How does a small helical protein grip a surface that is partly oily and partly charged? This site on a bacterial 8-oxo-dGTP diphosphatase sets leucine and methionine beside arginine, glutamates and polar loops. A binder has to cover the greasy parts while compensating any polar groups it cuts off from water.

The target sequence: MDHHHVAIALISRHGRWLVQQRRAGVPLAGSWEFPGGKVEAGESGATALLREVMEEVGMAVTIDRALPPLTHDYADRRVTLHPFVCTATDAPVACEGQLLRWVTAEELANLEIPAANRALLSHLQAGEGAR

The starting minibinder, 81 residues long: QDEDEDEEKKAKKYILLLKLLIKYAKNPEDFARVARRVMKSKSFRDYLKNRKRRDRILRELTPEFGGSGHFKIFIEFLKKR

Modelled complex:
Amino acid sequence: MDHHHVAIALISRHGRWLVQQRRAGVPLAGSWEFPGGKVEAGESGATALLREVMEEVGMAVTIDRALPPLTHDYADRRVTLHPFVCTATDAPVACEGQLLRWVTAEELANLEIPAANRALLSHLQAGEGAR
Amino acid sequence: QDEDEDEEKKAKKYILLLKLLIKYAKNPEDFARVARRVMKSKSFRDYLKNRKRRDRILRELTPEFGGSGHFKIFIEFLKKR
Repeated sequence: MDHHHVAIALISRHGRWLVQQRRAGVPLAGSWEFPGGKVEAGESGATALLREVMEEVGMAVTIDRALPPLTHDYADRRVTLHPFVCTATDAPVACEGQLLRWVTAEELANLEIPAANRALLSHLQAGEGAR
Repeated sequence: QDEDEDEEKKAKKYILLLKLLIKYAKNPEDFARVARRVMKSKSFRDYLKNRKRRDRILRELTPEFGGSGHFKIFIEFLKKR
């Protein structure tokens, strides 16, 4: 079964969301994405989210709510995104050498993002998670 | 030097992370799996080498979680460093 579950964190401040760009020399270099990662066997989506956000951007986030999952079929795998609306008070740190940005939904729509994440743009444009 | 302020920020961050992991873990086995993974990170592992830091985390978590199976597993991880 090639079905991956990925938890992603929608971390917002002042109408902007935290995104990261993978550095050169790694898979999917140049694409922008929300912090997050695969949900592993035996792990809940929420605990995977907390783990991945700490590992990638050094933040302890509070989960405000989950958004409906979004499923996308690539040629070789199915990906289900589990988005969580989050808050944090600390500044993010690029723990993996990635670029970090705070972007509006309009700015994000103009960035190179994975196909699975494009369905999420409508939620951000509708103001979901923004505070 | 702002080392004490940096230490306070790190302590609050790690304490919050642990509280949330205990809260969201489905059961002690889920918590153990995730905590093991998190404690593999160099920064968290290095942070926990210090006894005062471990003692603070225990003081902060015990009032809320001191009877839970999740917290018992966390205590076991602290003994191993």

All structures and outcomes here are predictions, with no affinity measurements behind them. Each round makes one replacement in the parent sequence, the best binder so far.

## Round 1: V34M

V34, on the binder's second helix, rests against target E43, T47 and R51. Can methionine take its place? The variant scores below the parent sequence, and the model cannot place it reliably. The longer side chain may crowd the target.

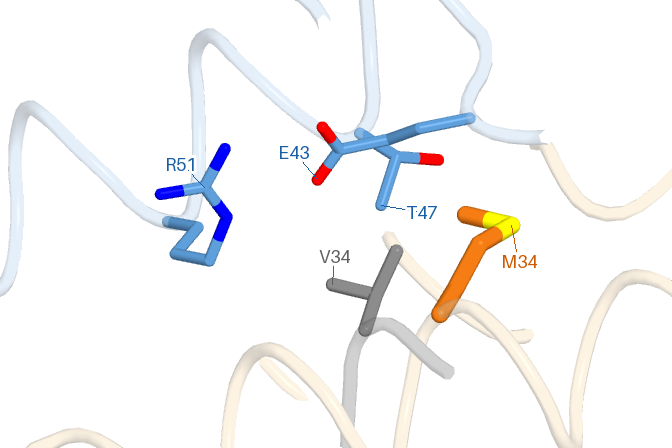
V34M beside target E43, T47 and R51, with the old side chain gray, the new one orange and target residues blue. Dashes in these pictures mark polar contacts in a single prediction; the text follows the consensus of the predictions, so the two can differ.

## Round 2: Y24F

On the binder's first helix, Y24 contacts target A46 and I63. What happens when phenylalanine removes its hydroxyl? Binding becomes less likely, by the model, and no dependable complex emerges. The hydroxyl seems to matter, though the contacts do not show why.

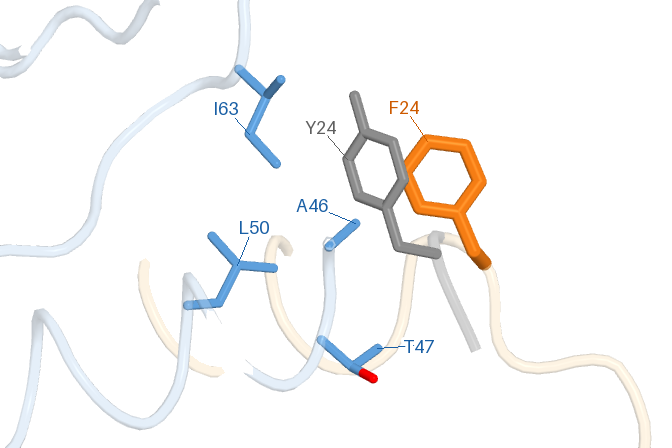
Y24F laid onto the earlier design's pose, with target A46, T47, L50 and I63.

## Round 3: L20D

Binder L20 lies against target L50. How does aspartate fare there? It scores below leucine, leaving the binder's position uncertain. Burying a charge against a hydrophobic side chain is probably too costly.

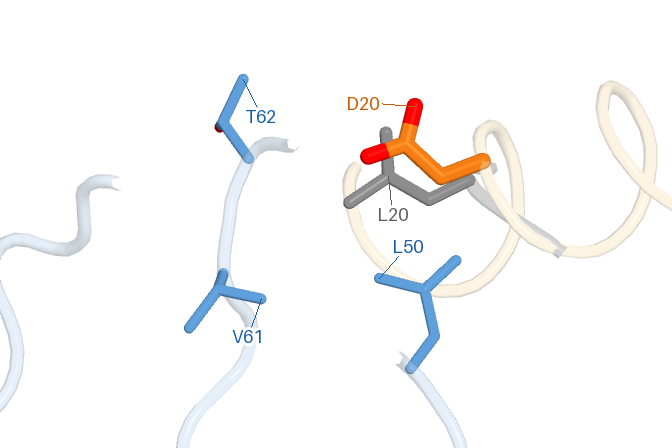
L20D with target L50, V61 and T62.

## Round 4: L16A

One turn earlier, binder L16 meets target A60. Does alanine serve as well? By the model, this variant is less likely to bind, and it has no clear placement. A lone methyl group may fall short of the target.

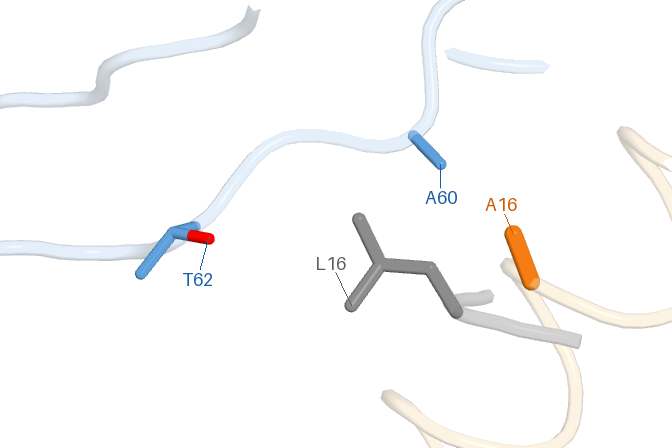
L16A near target A60 and T62.

## Round 5: R33K

Binder R33 only grazes target A41 and G42. Does lysine, also positive, make a difference? The two designs score about level, so the parent sequence stays. K33 brushes only A41, and binder R37 loses its salt bridge to target E55, suggesting that this pairing is dispensable.

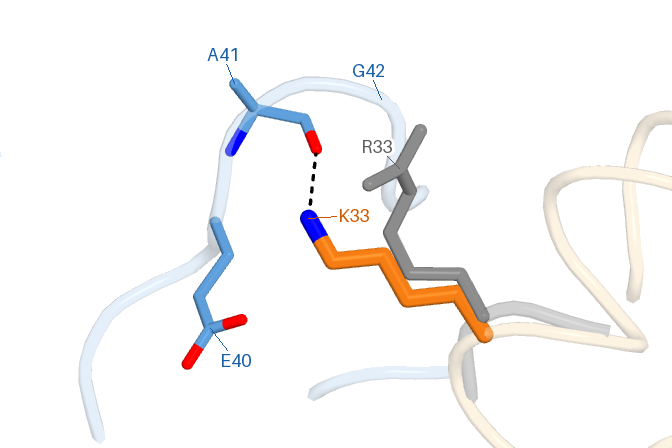
R33K beside target E40, A41 and G42.

## Round 6: Y24E

What if glutamate replaces binder Y24, whose ring lies on target A46 and I63? The design scores below the parent sequence, without a trustworthy bound structure. Those nonpolar side chains presumably offer a carboxylate little in exchange for its water.

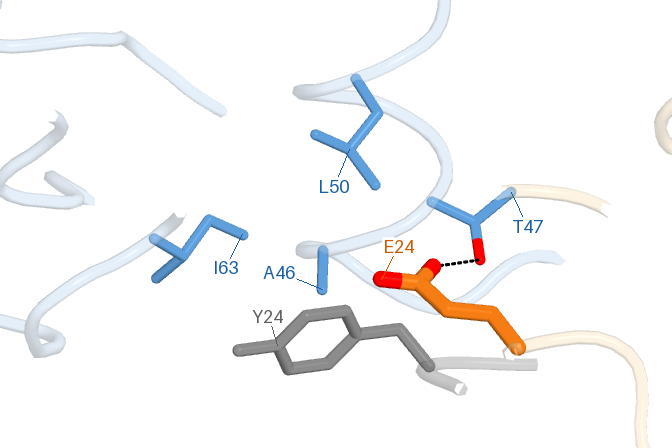
Y24E with target A46, T47, L50 and I63.

## Round 7: Y24A

Can small, neutral alanine stand in for the same tyrosine against target A46 and I63? The model finds binding less likely and settles on no arrangement. Together, the three replacements suggest that this position uses both tyrosine's bulk and its hydroxyl.

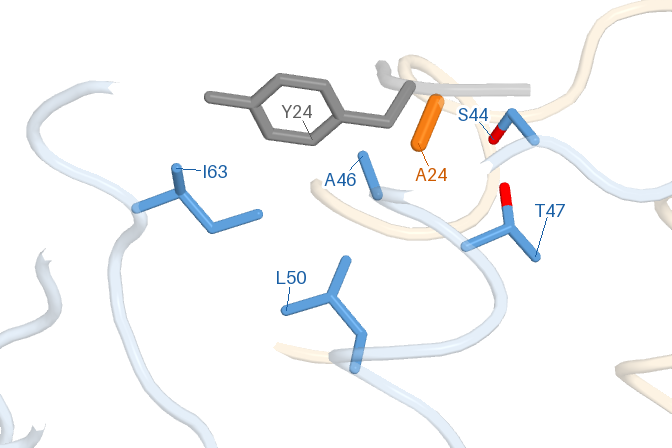
Y24A among target S44, A46, T47, L50 and I63.

## Round 8: K9L

Binder K9 makes glancing contact with target D90. What does leucine change? The variant scores about the same and is not kept. L9 has no lasting contact with the target, so the position probably lies outside the working interface.

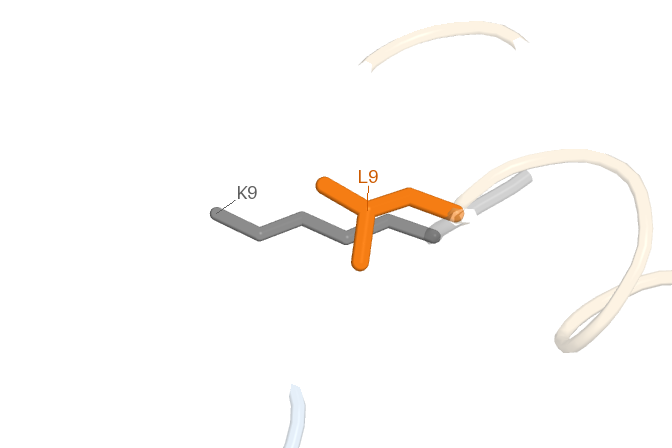
K9L, with no target residue close enough to draw.

## Round 9: K13Q

Binder K13 leans on target M54 and hydrogen-bonds to the backbone of target G58. Can glutamine do those jobs? It scores below lysine, with an unreliable predicted complex. Shorter and uncharged, glutamine may be unable to lie along the methionine and still reach the backbone.

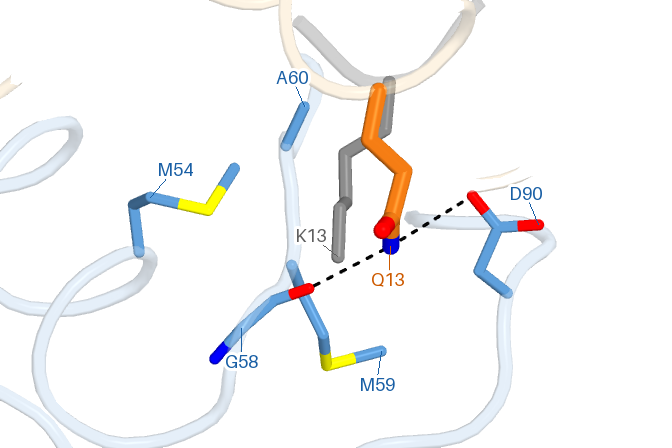
K13Q with target M54, G58, M59, A60 and D90.

## Round 10: L17P

Binder L17 touches target L50 and M54. What does proline do here? The variant is less likely to bind, by the model, which finds no convincing fit. Proline lacks the backbone hydrogen that a helix needs, so it probably distorts the first helix while also removing leucine's packing.

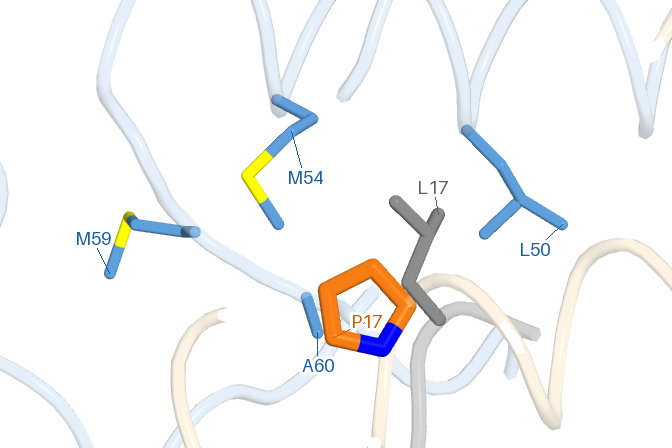
L17P laid onto the earlier design's pose, with target L50, M54, M59 and A60.

## Round 11: D30E

D30, on the binder's second helix, skims target G42, E43, S44 and T47. Does glutamate's extra methylene matter? The variant scores far above the starting design and becomes the parent sequence.

E30 nestles against G42 and E43 and forms hydrogen bonds with T47 and the backbone of S44, while binder K26 loses contact with S44. The added reach likely delivers the carboxylate to the start of the target's helix, the kind of place where free backbone NH groups welcome a negative charge.

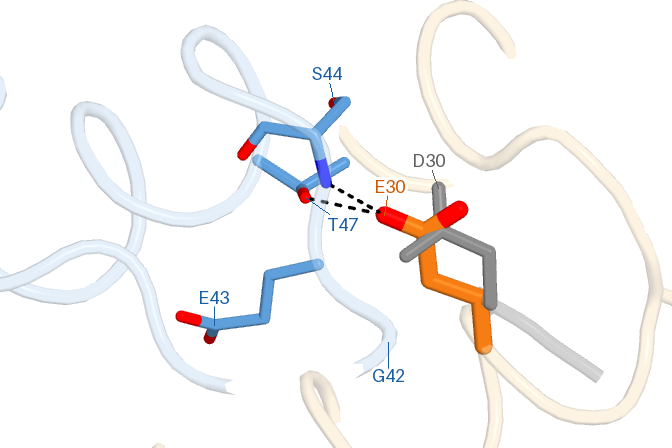
D30E beside target G42, E43, S44 and T47.

## Round 12: L17F

How does phenylalanine compare with binder L17 against target L50 and M54? The two score roughly alike, and leucine stays. F17 keeps both partners. Binder Y24 gains packing with target L50, as does binder E30 with target T47, but binder L21 loses L50. These shifts may cancel out.

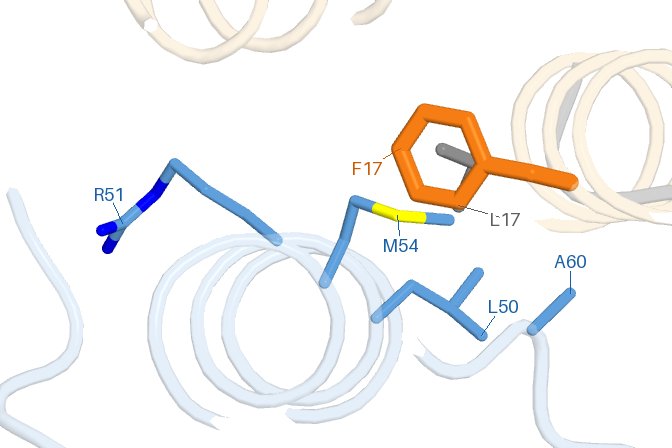
L17F with target L50, R51, M54 and A60.

## Round 13: E30M

Binder E30 touches target G42 and E43 and hydrogen-bonds to S44 and T47. Will methionine, of similar length, do as well? It scores below glutamate. M30 retains the packing but neither hydrogen bond, and a new bond from binder R33 to the backbone of target A41 does not compensate. Glutamate's value thus appears to depend on its polar tip as well as its reach.

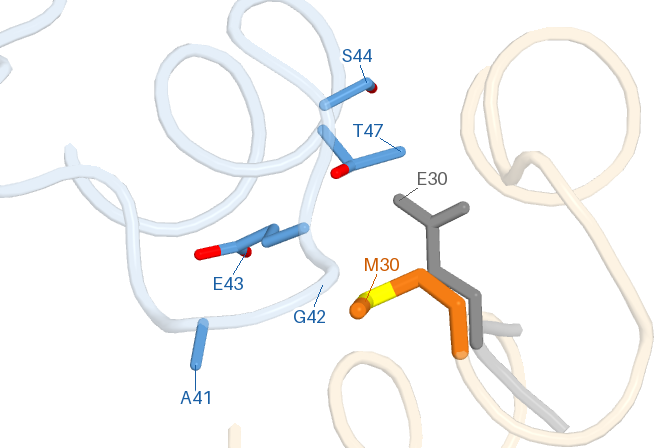
E30M near target A41, G42, E43, S44 and T47.

## Round 14: Y14F

Binder Y14 just brushes target M54. What follows from making it phenylalanine? The design is less likely to bind, by the model, so tyrosine stays. F14 actually sits more fully against M54, so the contacts leave this result unexplained.

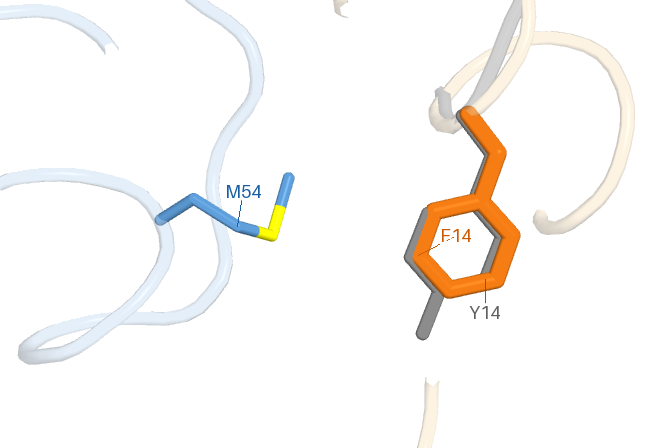
Y14F next to target M54.

## Round 15: S41I

S41, in a binder loop, has no consistent partner on the target. Does isoleucine change anything? This replacement scores above the parent sequence and is carried forward alongside D30E. I41 presses against target M54 and E55, probably extending the hydrophobic interface over the methionine and the glutamate's carbon stem.

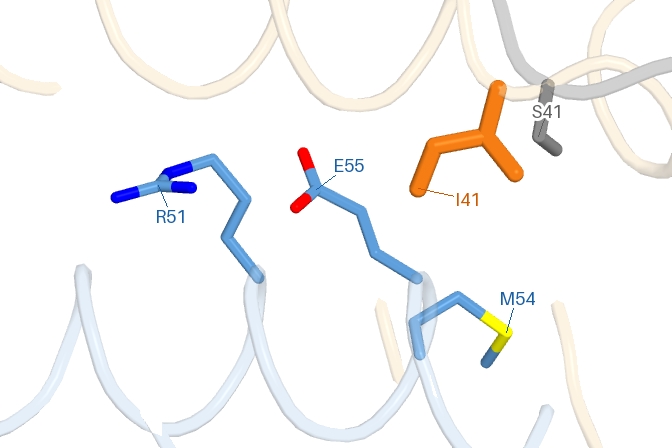
S41I with target R51, M54 and E55.

## Round 16: L21S

Binder L21 covers target T47 and L50. Is serine tolerated? The variant scores far below the parent sequence and cannot be positioned with confidence. A small polar side chain likely leaves a gap in the first helix's hydrophobic face.

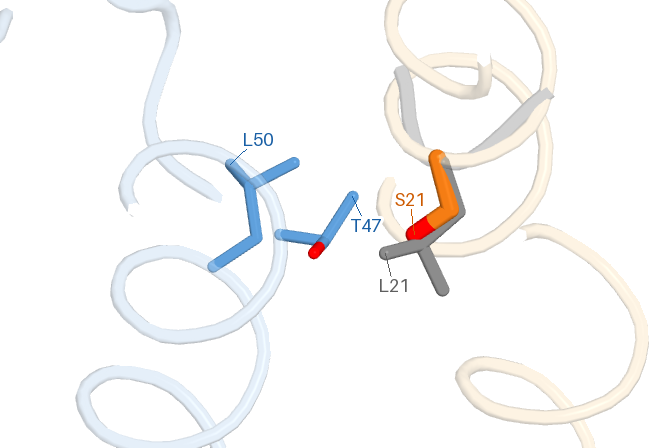
L21S beside target T47 and L50.

## Round 17: L17F with I41 present

Binder L17 still contacts target L50 and M54. How does phenylalanine fare now that the binder carries I41? This time the model finds binding more likely, and the replacement is kept.

F17 adds target R51 to its partners. Binder Y14, Y24 and R37 gain packing with target M54, L50 and E40, respectively. Binder L21 loses target T47, and R37's positive charge no longer sits close to that of R51. Only S41I distinguishes this variant from that of round 12, so I41 may help the ring settle around their shared partner, M54.

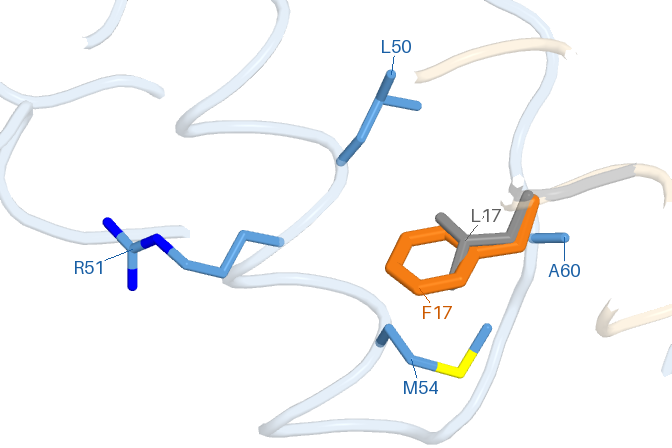
L17F among target L50, R51, M54 and A60.

## What this target wants

The best design combines D30E, S41I and L17F, scores far above the start and has a confidently predicted interface.

Its sequence: QDEDEDEEKKAKKYILFLKLLIKYAKNPEEFARVARRVMKIKSFRDYLKNRKRRDRILRELTPEFGGSGHFKIFIEFLKKR

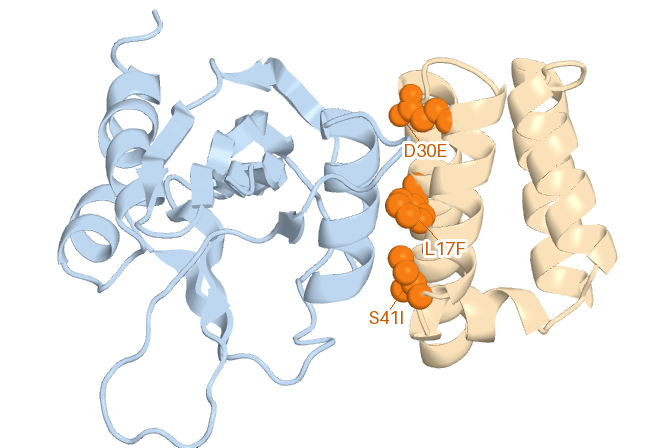
The whole final complex, with the target pale blue, the binder pale orange and side chains that differ from the start as orange spheres.

The predictions favor a bulky hydrophobic face on the binder's first helix: L16 against target A60, F17 across target L50, R51 and M54, and L20 and L21 on L50. At one end, binder position 24 prefers tyrosine against target A46, L50 and I63. At the other, binder K13 reaches the backbone of target G58, and neighboring position 14 prefers tyrosine to phenylalanine.

On the binder's second helix, they favor glutamate at 30, long and polar enough to hydrogen-bond with target S44 and T47, and compact valine at 34. In the final model, binder R37 forms a salt bridge with target E43 and joins binder V38 against target R51. Isoleucine at binder position 41 extends the cover over target M54, and F17 shows an advantage only with it present.

The predictions argue against small or charged residues on the hydrophobic face, proline within the first helix, methionine at binder positions 30 or 34, and trading K13 for glutamine.